Nanobody substitutions against a GIY-YIG domain-containing protein

A phenylalanine on a β-strand is the landmark of this site on the target, a GIY-YIG domain-containing protein from Alphaproteobacteria. Near it lie leucines and a proline from a helix, and the site extends to the target's N-terminal tail.

Target: MRTFEPTVYVLASHYRGRLYTGVTSDLMARIYQHRDETMQGYTSRRDIKRLVWFETHDDIEVAIAREKTIKRWPRQWKFNVIEEANPDWLDLAEPLGFPPLK

Starting nanobody: EVQLLESGGGEVQPGGSLRLSCAASGFTISDNPMSWYRQAPGKQREWVSTILRSGITLYAESVKGRFTISRDNAKNTLYLQMSSLRAEDTAVYYCATAEIGIPRHVGELTVYWGQGTLVTVKP

Predicted starting complex, target first:
């Protein structure tokens, strides 16, 4: 059940900074990939690593469609949903068991 | 009800070894991330190690090479094997897990903590 849950997530560089929207079937594995120092990618080069928001779904096709919708949102709409659940833009990966970001 | 019960703490000499256990009930440890944290007197709780569902292990730099996180899925128990212990490792050690999506689509996290087990490394 939790092992294969499709998830839409948003990474941030810092409070109200650069945002990255993604979708995955394994959030923890994907966060690890974004933070792995041996990988060079868009989020790694821009230091976009803080997990600030996520939404779980039962169906991967629904999650993919949701991710595409959120990607097109104005920045303010993304700020609104992030701040409704996470007003301080805390790194939600810490309670998931990841080390604190520097 | 989720419960986490740490054991195995005690006093050791510098350079010694100790194995901590965390017995889990109310959930399956192989389906969830499992972590160890510690808190020294007068300090903030700090992250020590995590084992992901996939089996990937992560360690704080201060313990890398000396501590090993593992789990026994049949016993639903998390372990922390500590070796080459130092005075600065003295702390209360906690196991923890985070739970996401108990009601799906809520996006909330719940973190469950054990009561802790004291590890004292003598000067």
């Amino acid at each position: 059940m939790r092992t294969f849950e499709p998830t839409v997530y948003v990474l941030a560089s810092h409070y109200r900074g650069r945002l990255y929207t993604g979708v995955t079937s394994d959030l923890m594995a994907r966060i690890y990939q974004h933070r792995d120092e041996t990988m060079q990618g868009y989020t790694s080069r821009r230091d976009i690593k803080r997990l600030v928001w996520f939404e779980t779904h039962d169906d991967i096709e629904v999650a993919i469609a949701r991710e595409k919708t959120i990607k097109r949102w104005p920045r303010q709409w993304k700020f609104n949903v992030i701040e409704e659940a996470n007003p301080d833009w805390l790194d939600l990966a810490e309670p998931l068991g990841f080390p604190p970001l520097k | 009800e989720v419960q986490l019960l740490e054991s195995g703490g005690g006093e050791v000499q510098p350079g010694g070894s100790l194995r901590l256990s965390c017995a889990a009930s109310g959930f399956t440890i192989s389906d969830n991330p499992m972590s160890w944290y510690r808190q020294a007197p007068g300090k903030q709780r700090e992250w020590v190690s995590t084992i992901l569902r996939s089996g990937i292990t992560l360690y704080a730099e201060s313990v890398k090479g000396r501590f090993t996180i593992s789990r026994d899925n049949a016993k639903n128990t998390l372990y922390l094997q500590m070796s080459s212990l130092r005075a600065e490792d003295t702390a209360v050690y906690y196991c923890a897990t985070a739970e996401i999506g108990i009601p799906r689509h809520v996006g909330e996290l719940t973190v469950y903590w054990g009561q802790g087990t004291l590890v004292t490394v003598k000067p």

All structures and binding changes here come from computational prediction, with nothing measured at the bench. Residues are numbered sequentially along each chain, not by an antibody scheme.

At the start, the binder's CDR3 covers target Phe54, Pro95 and Leu96, while CDR2 rests on target Met28, Tyr32 and Phe98. Each mutant is made from and compared with the parent, meaning the best design so far.

1. R53D, in CDR2, leaves predicted affinity about the same, and the parent stays. Binder Arg53 forms a salt bridge with target Asp26, whereas the aspartate hydrogen-bonds to target Thr3. Several contacts elsewhere also go. Since even a charge reversal is tolerated, this salt bridge seems dispensable, or else the new bond compensates.

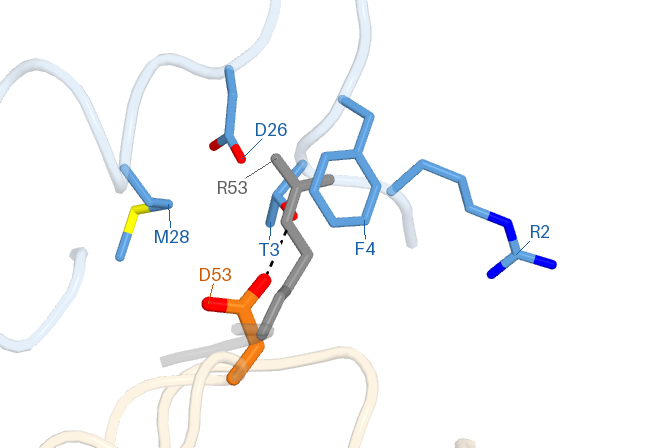
R53D near target Thr3, Phe4 and Asp26, with the old side chain in gray, the new one in orange and target residues in blue. These views use one predicted model apiece and draw its polar contacts as dashes; the text goes by what most predictions agree on, which may be fewer bonds.

2. I56M, also in CDR2, is predicted to weaken binding. Binder Ile56 lies against the ring of target Tyr32. The mutant cannot be placed reliably on the target, so its contacts are unknown, but a branched side chain may suit this ring better than a long, flexible one.

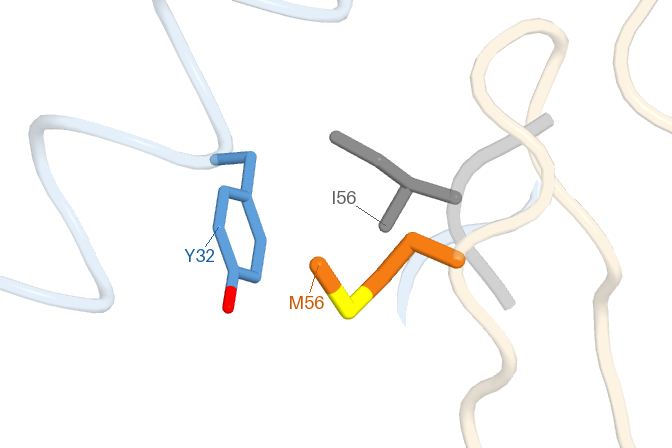
I56M beside target Tyr32.

3. G107A, in CDR3, gives a poorer predicted binder. Binder Gly107 only grazes target Phe54, and the alanine version has no dependable binding geometry. Glycine may be supplying a close fit or a backbone conformation that even a methyl group disturbs.

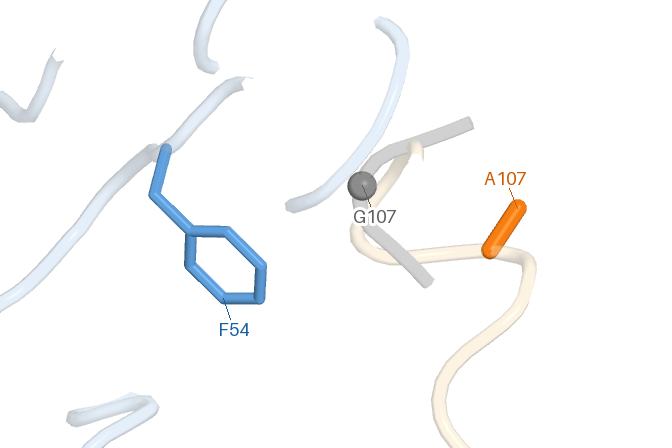
G107A superimposed on the parent's pose, next to target Phe54.

4. L52Y+R104Y is predicted to diminish binding. In the parent, CDR2 Leu52 sits against target Met28 and Phe98, and CDR3 Arg104 makes a salt bridge with target Asp58. Tyrosine adds bulk at the first position and removes the charge at the second. With both changed and the resulting complex uncertain, neither can be singled out.

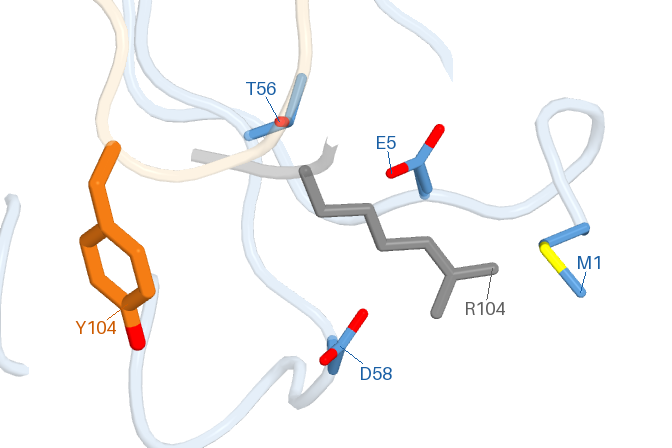
R104Y overlaid on the parent's pose, with target Met1, Glu5, Thr56 and Asp58.

5. L109I, in CDR3, is predicted to strengthen binding greatly, and this mutant becomes the parent. Binder Leu109 touches target Phe54, Pro95 and Leu96; isoleucine keeps these and also reaches target Leu92. Moving the branch closer to the backbone apparently fits this hydrophobic patch better. Elsewhere, binder Asn32 and Thr97 meet target Met1, and binder Ile102 gains a backbone hydrogen bond to target Thr56.

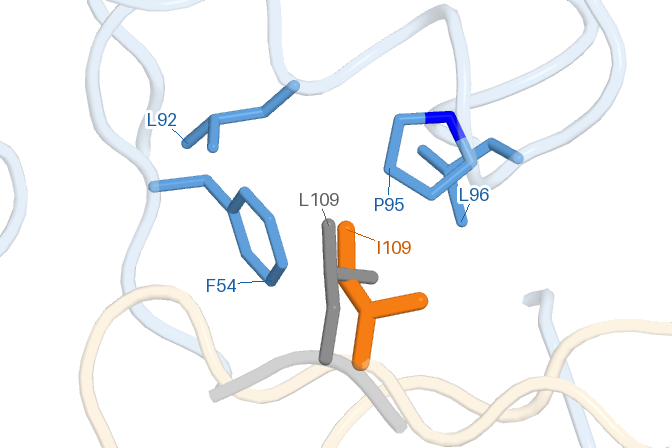
L109I among target Phe54, Leu92, Pro95 and Leu96.

6. With I102V, in CDR3, the modelled interaction is essentially unchanged, so the substitution is not kept. The backbone hydrogen bond to target Thr56 survives, as is reasonable for a bond that does not use the shortened side chain. Binder Asp31 and Asn32 pick up contacts with target Thr3, to no evident benefit.

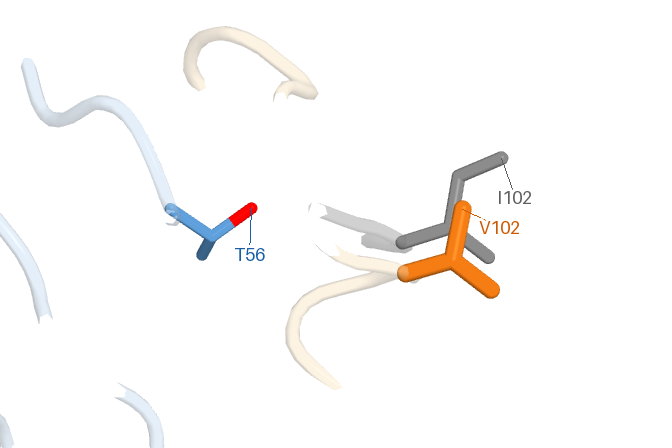
I102V next to target Thr56.

7. I102P is predicted to boost binding and is carried forward. The backbone bond to target Thr56 remains, binder Pro103 now touches target Glu5, and binder Asp31 and Asn32 hydrogen-bond to target Thr3. Valine also brought those Thr3 bonds, so the likelier explanation is that proline's ring restricts the loop to a useful shape.

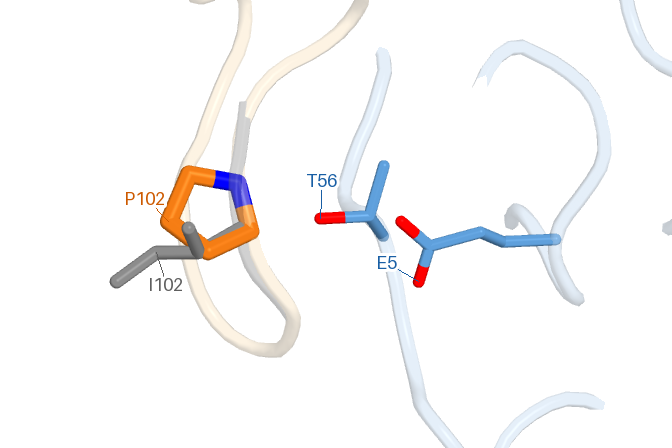
I102P with target Glu5 and Thr56.

8. With L58N, in CDR2, predicted affinity decreases sharply. Binder Leu58 nestles against target Tyr32 and Phe98, while asparagine leaves both and merely brushes target Pro99. The bond from binder Asn32 to target Thr3 also goes. The side chains are similar in size, which suggests that a polar amide is a poor match for these aromatic rings.

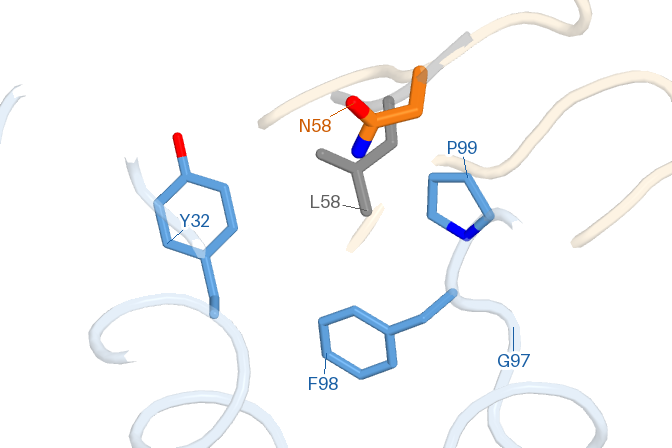
L58N near target Tyr32, Gly97, Phe98 and Pro99.

9. P103Y, in CDR3, makes the modelled interaction weaker. Binder Pro103 contacts target Glu5, His57 and Asp58, and tyrosine gives up Glu5. Hydrogen bonds from binder Asn32 to target Thr3 and from framework Tyr37 to the backbone of target Glu94 disappear too. Losing proline's rigidity may alter how the whole nanobody sits.

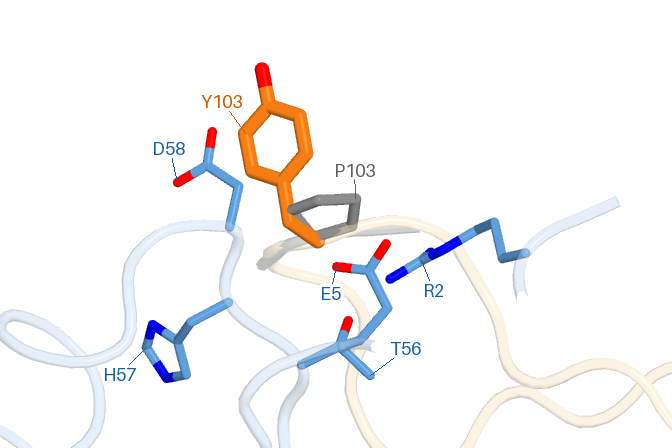
P103Y with target Glu5, His57 and Asp58.

10. G107W yields a much poorer predicted binder. In this parent, Gly107 makes a main-chain hydrogen bond with target Phe54. Tryptophan retains it and adds packing against target Trp53, Phe54, Ala85, Asn86 and Leu92. However, binder Pro103, His105 and Val106 lose contacts with target Glu5, Thr56 and Glu55, respectively. The large ring probably makes room for itself by displacing the preceding stretch of CDR3.

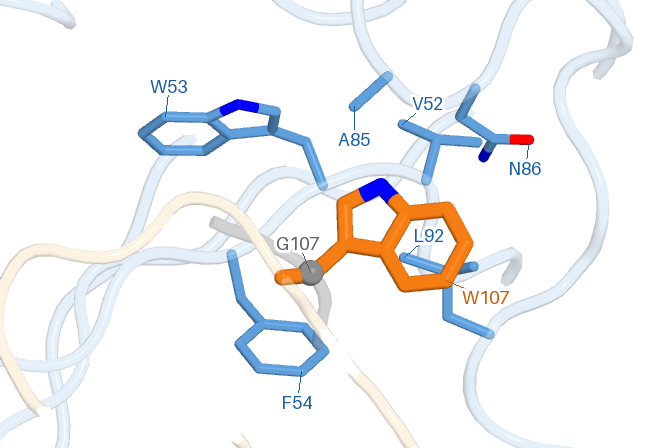
G107W among target Trp53, Phe54, Ala85, Asn86 and Leu92.

11. G107L is predicted to weaken binding. Leucine keeps the main-chain bond and reaches the same target residues as tryptophan. Despite some gains elsewhere, binder Ile109 loses target Leu92, and binder Gly101 loses its bond to target Thr56. Small, medium and large side chains all fall short of glycine, suggesting that the loop sits best with no side chain here.

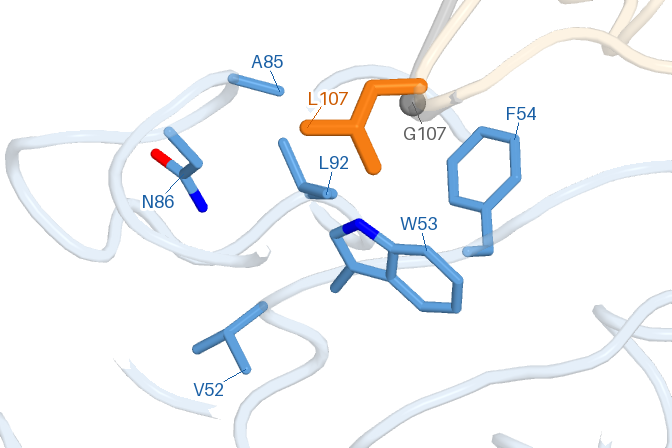
G107L surrounded by target Trp53, Phe54, Ala85, Asn86 and Leu92.

12. With L58M+R104G, predicted affinity increases, and both substitutions pass into the parent. Binder Met58 preserves leucine's hydrophobic contact with target Tyr32 and Phe98. Binder Gly104 keeps the main-chain bond with target Thr56 but drops arginine's contact with target His57. A few other contacts vanish as well, so the contacts do not explain the gain, and it cannot be assigned to either substitution.

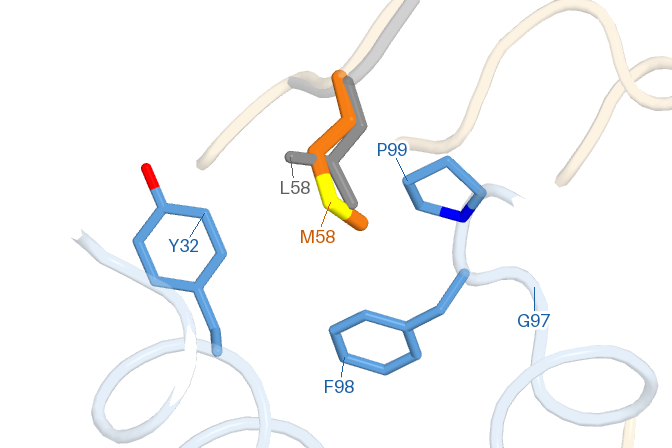
L58M beside target Tyr32, Gly97, Phe98 and Pro99.

13. I100R, in CDR3, has little effect on predicted binding and is not retained. Binder Ile100 touches target Phe54. Arginine does too, while also reaching target Leu27 and Leu96 and hydrogen-bonding to target Thr7. These additions may be offset as binder Pro102 and Pro103 come away from target Arg2 and Glu5.

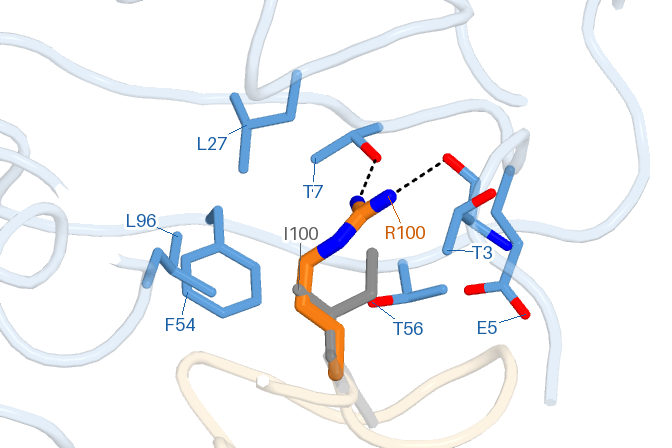
I100R with target Thr7, Leu27, Phe54 and Leu96.

14. I56L gives about as good a predicted binder as the parent, which stays. Leucine takes over isoleucine's contact with target Tyr32, and some contacts shift along the target's N-terminal tail. Either branched hydrophobic residue seems to serve, in contrast to methionine in an earlier parent.

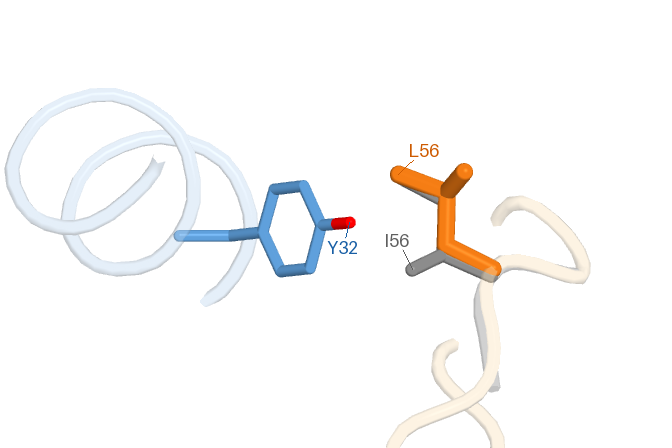
I56L against target Tyr32.

15. H105R+I109L is predicted to diminish binding substantially. Binder Arg105 keeps histidine's main-chain bond with target Thr56, but binder Leu109 no longer reaches target Leu92, and the salt bridge between binder Glu99 and target Arg2 is lost. Mutant 5 makes the return to leucine the likely cause, although the arginine could contribute.

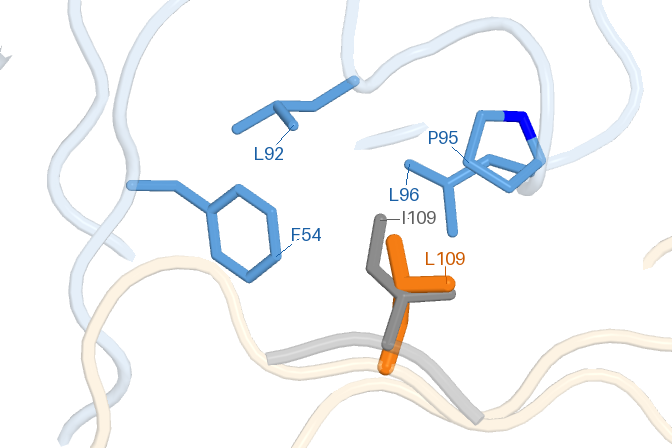
I109L among target Phe54, Leu92, Pro95 and Leu96.

16. With E99D, in CDR3, the modelled interaction gets weaker. Binder Glu99 lies against target Met1 and pairs with the charge of target Arg2. Aspartate, a methylene shorter, keeps only the Met1 contact. Binder Gly101 also loses its bond to target Thr56 and binder Pro102 leaves target Arg2, while new contacts form around target Thr3.

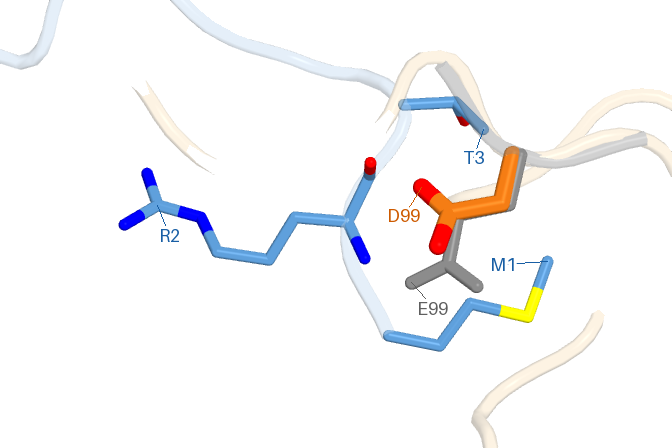
E99D near target Met1, Arg2 and Thr3.

17. E99F leaves predicted affinity roughly level, and the parent keeps glutamate. Phenylalanine makes no lasting contact with the target, giving up both Met1 and Arg2, so the missing salt bridge cannot by itself explain the aspartate result. Here, new backbone bonds from binder Pro102 and His105 to target Thr56 may make up for the losses.

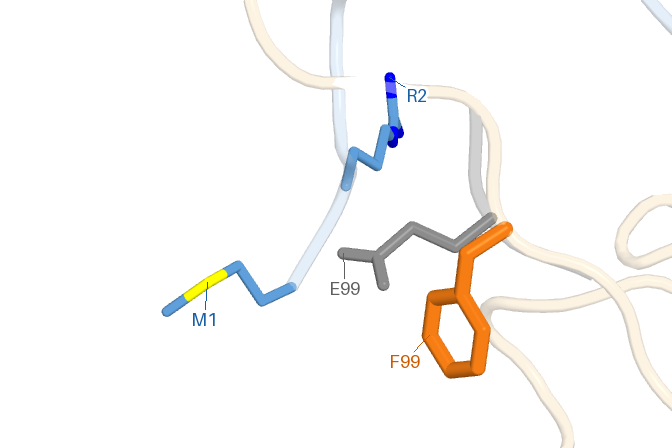
E99F with target Met1 and Arg2.

18. I100T makes no appreciable difference to predicted binding and is not carried forward. Threonine, β-branched like isoleucine, still touches target Phe54, and binder Pro102 and His105 gain backbone bonds to target Thr56. Taken with the arginine mutant, this suggests that the position tolerates a range of sizes and polarities.

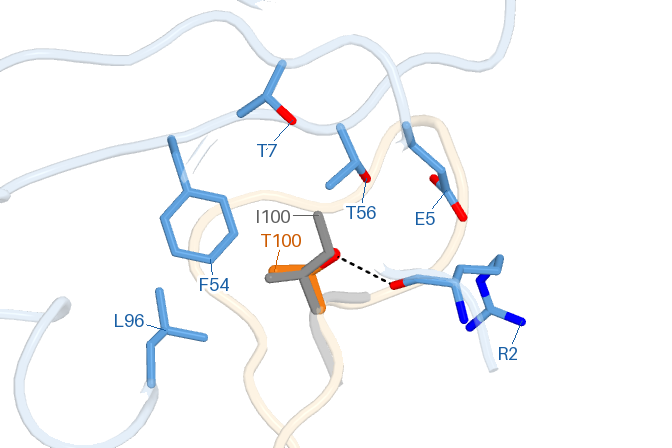
I100T near target Thr7, Phe54, Thr56 and Leu96.

19. I100F+I109W is predicted to weaken binding severely. Binder Phe100 extends from target Phe54 to Leu27 and Leu96, and binder Trp109 touches the same patch as isoleucine did. Farther off, binder Arg53 and Pro103 lose target Asp26 and Glu5. Two large rings around target Phe54 may crowd the interface, but their effects cannot be separated.

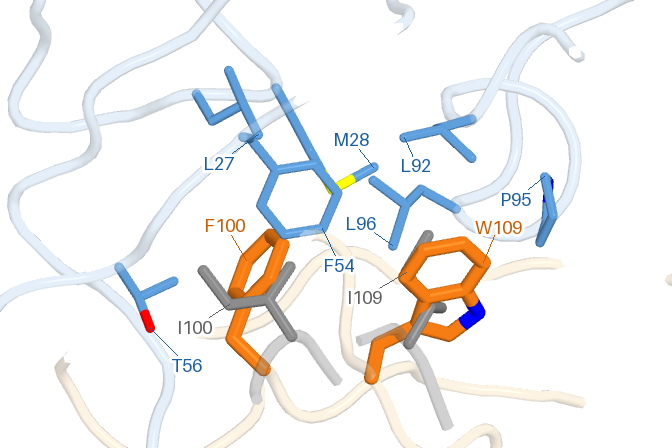
I100F+I109W with target Leu27, Phe54, Leu92, Pro95 and Leu96.

The best design overall is mutant 12, which carries L58M+I102P+R104G+L109I relative to the start. It is a far better predicted binder than the starting nanobody, and its interface is modelled with confidence.

Final nanobody: EVQLLESGGGEVQPGGSLRLSCAASGFTISDNPMSWYRQAPGKQREWVSTILRSGITMYAESVKGRFTISRDNAKNTLYLQMSSLRAEDTAVYYCATAEIGPPGHVGEITVYWGQGTLVTVKP

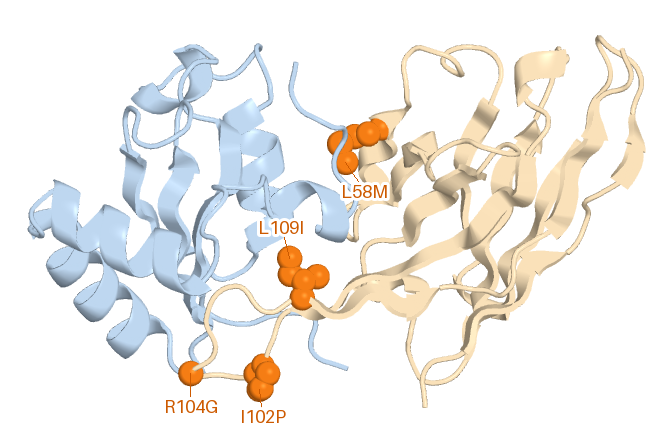
The whole final complex, with the target in pale blue, the binder in pale orange and side chains that differ from the start as orange spheres.

For this target, the predictions favor a closely fitted aliphatic side chain on the patch formed by Phe54, Leu92, Pro95 and Leu96. Isoleucine at binder position 109 does much better there than leucine. They also favor a CDR3 whose backbone hydrogen-bonds to target Phe54 and Thr56, with prolines at binder positions 102 and 103 and glycine at 107. Glycine at 104 fits too, though its gain is seen only together with methionine at 58.

On target Tyr32 and Phe98, the predictions favor hydrophobic CDR2 residues: isoleucine or leucine at binder position 56 and leucine or methionine at 58, alongside the retained Leu52. Binder positions 53, 99 and 100 are more forgiving, although aspartate at 99 is disfavored. The other things to avoid are asparagine at 58, methionine at 56, tyrosine at 103, a side chain at 107, and paired aromatics at 52 and 104 or at 100 and 109. A larger side chain often touches more of this target without improving predicted binding.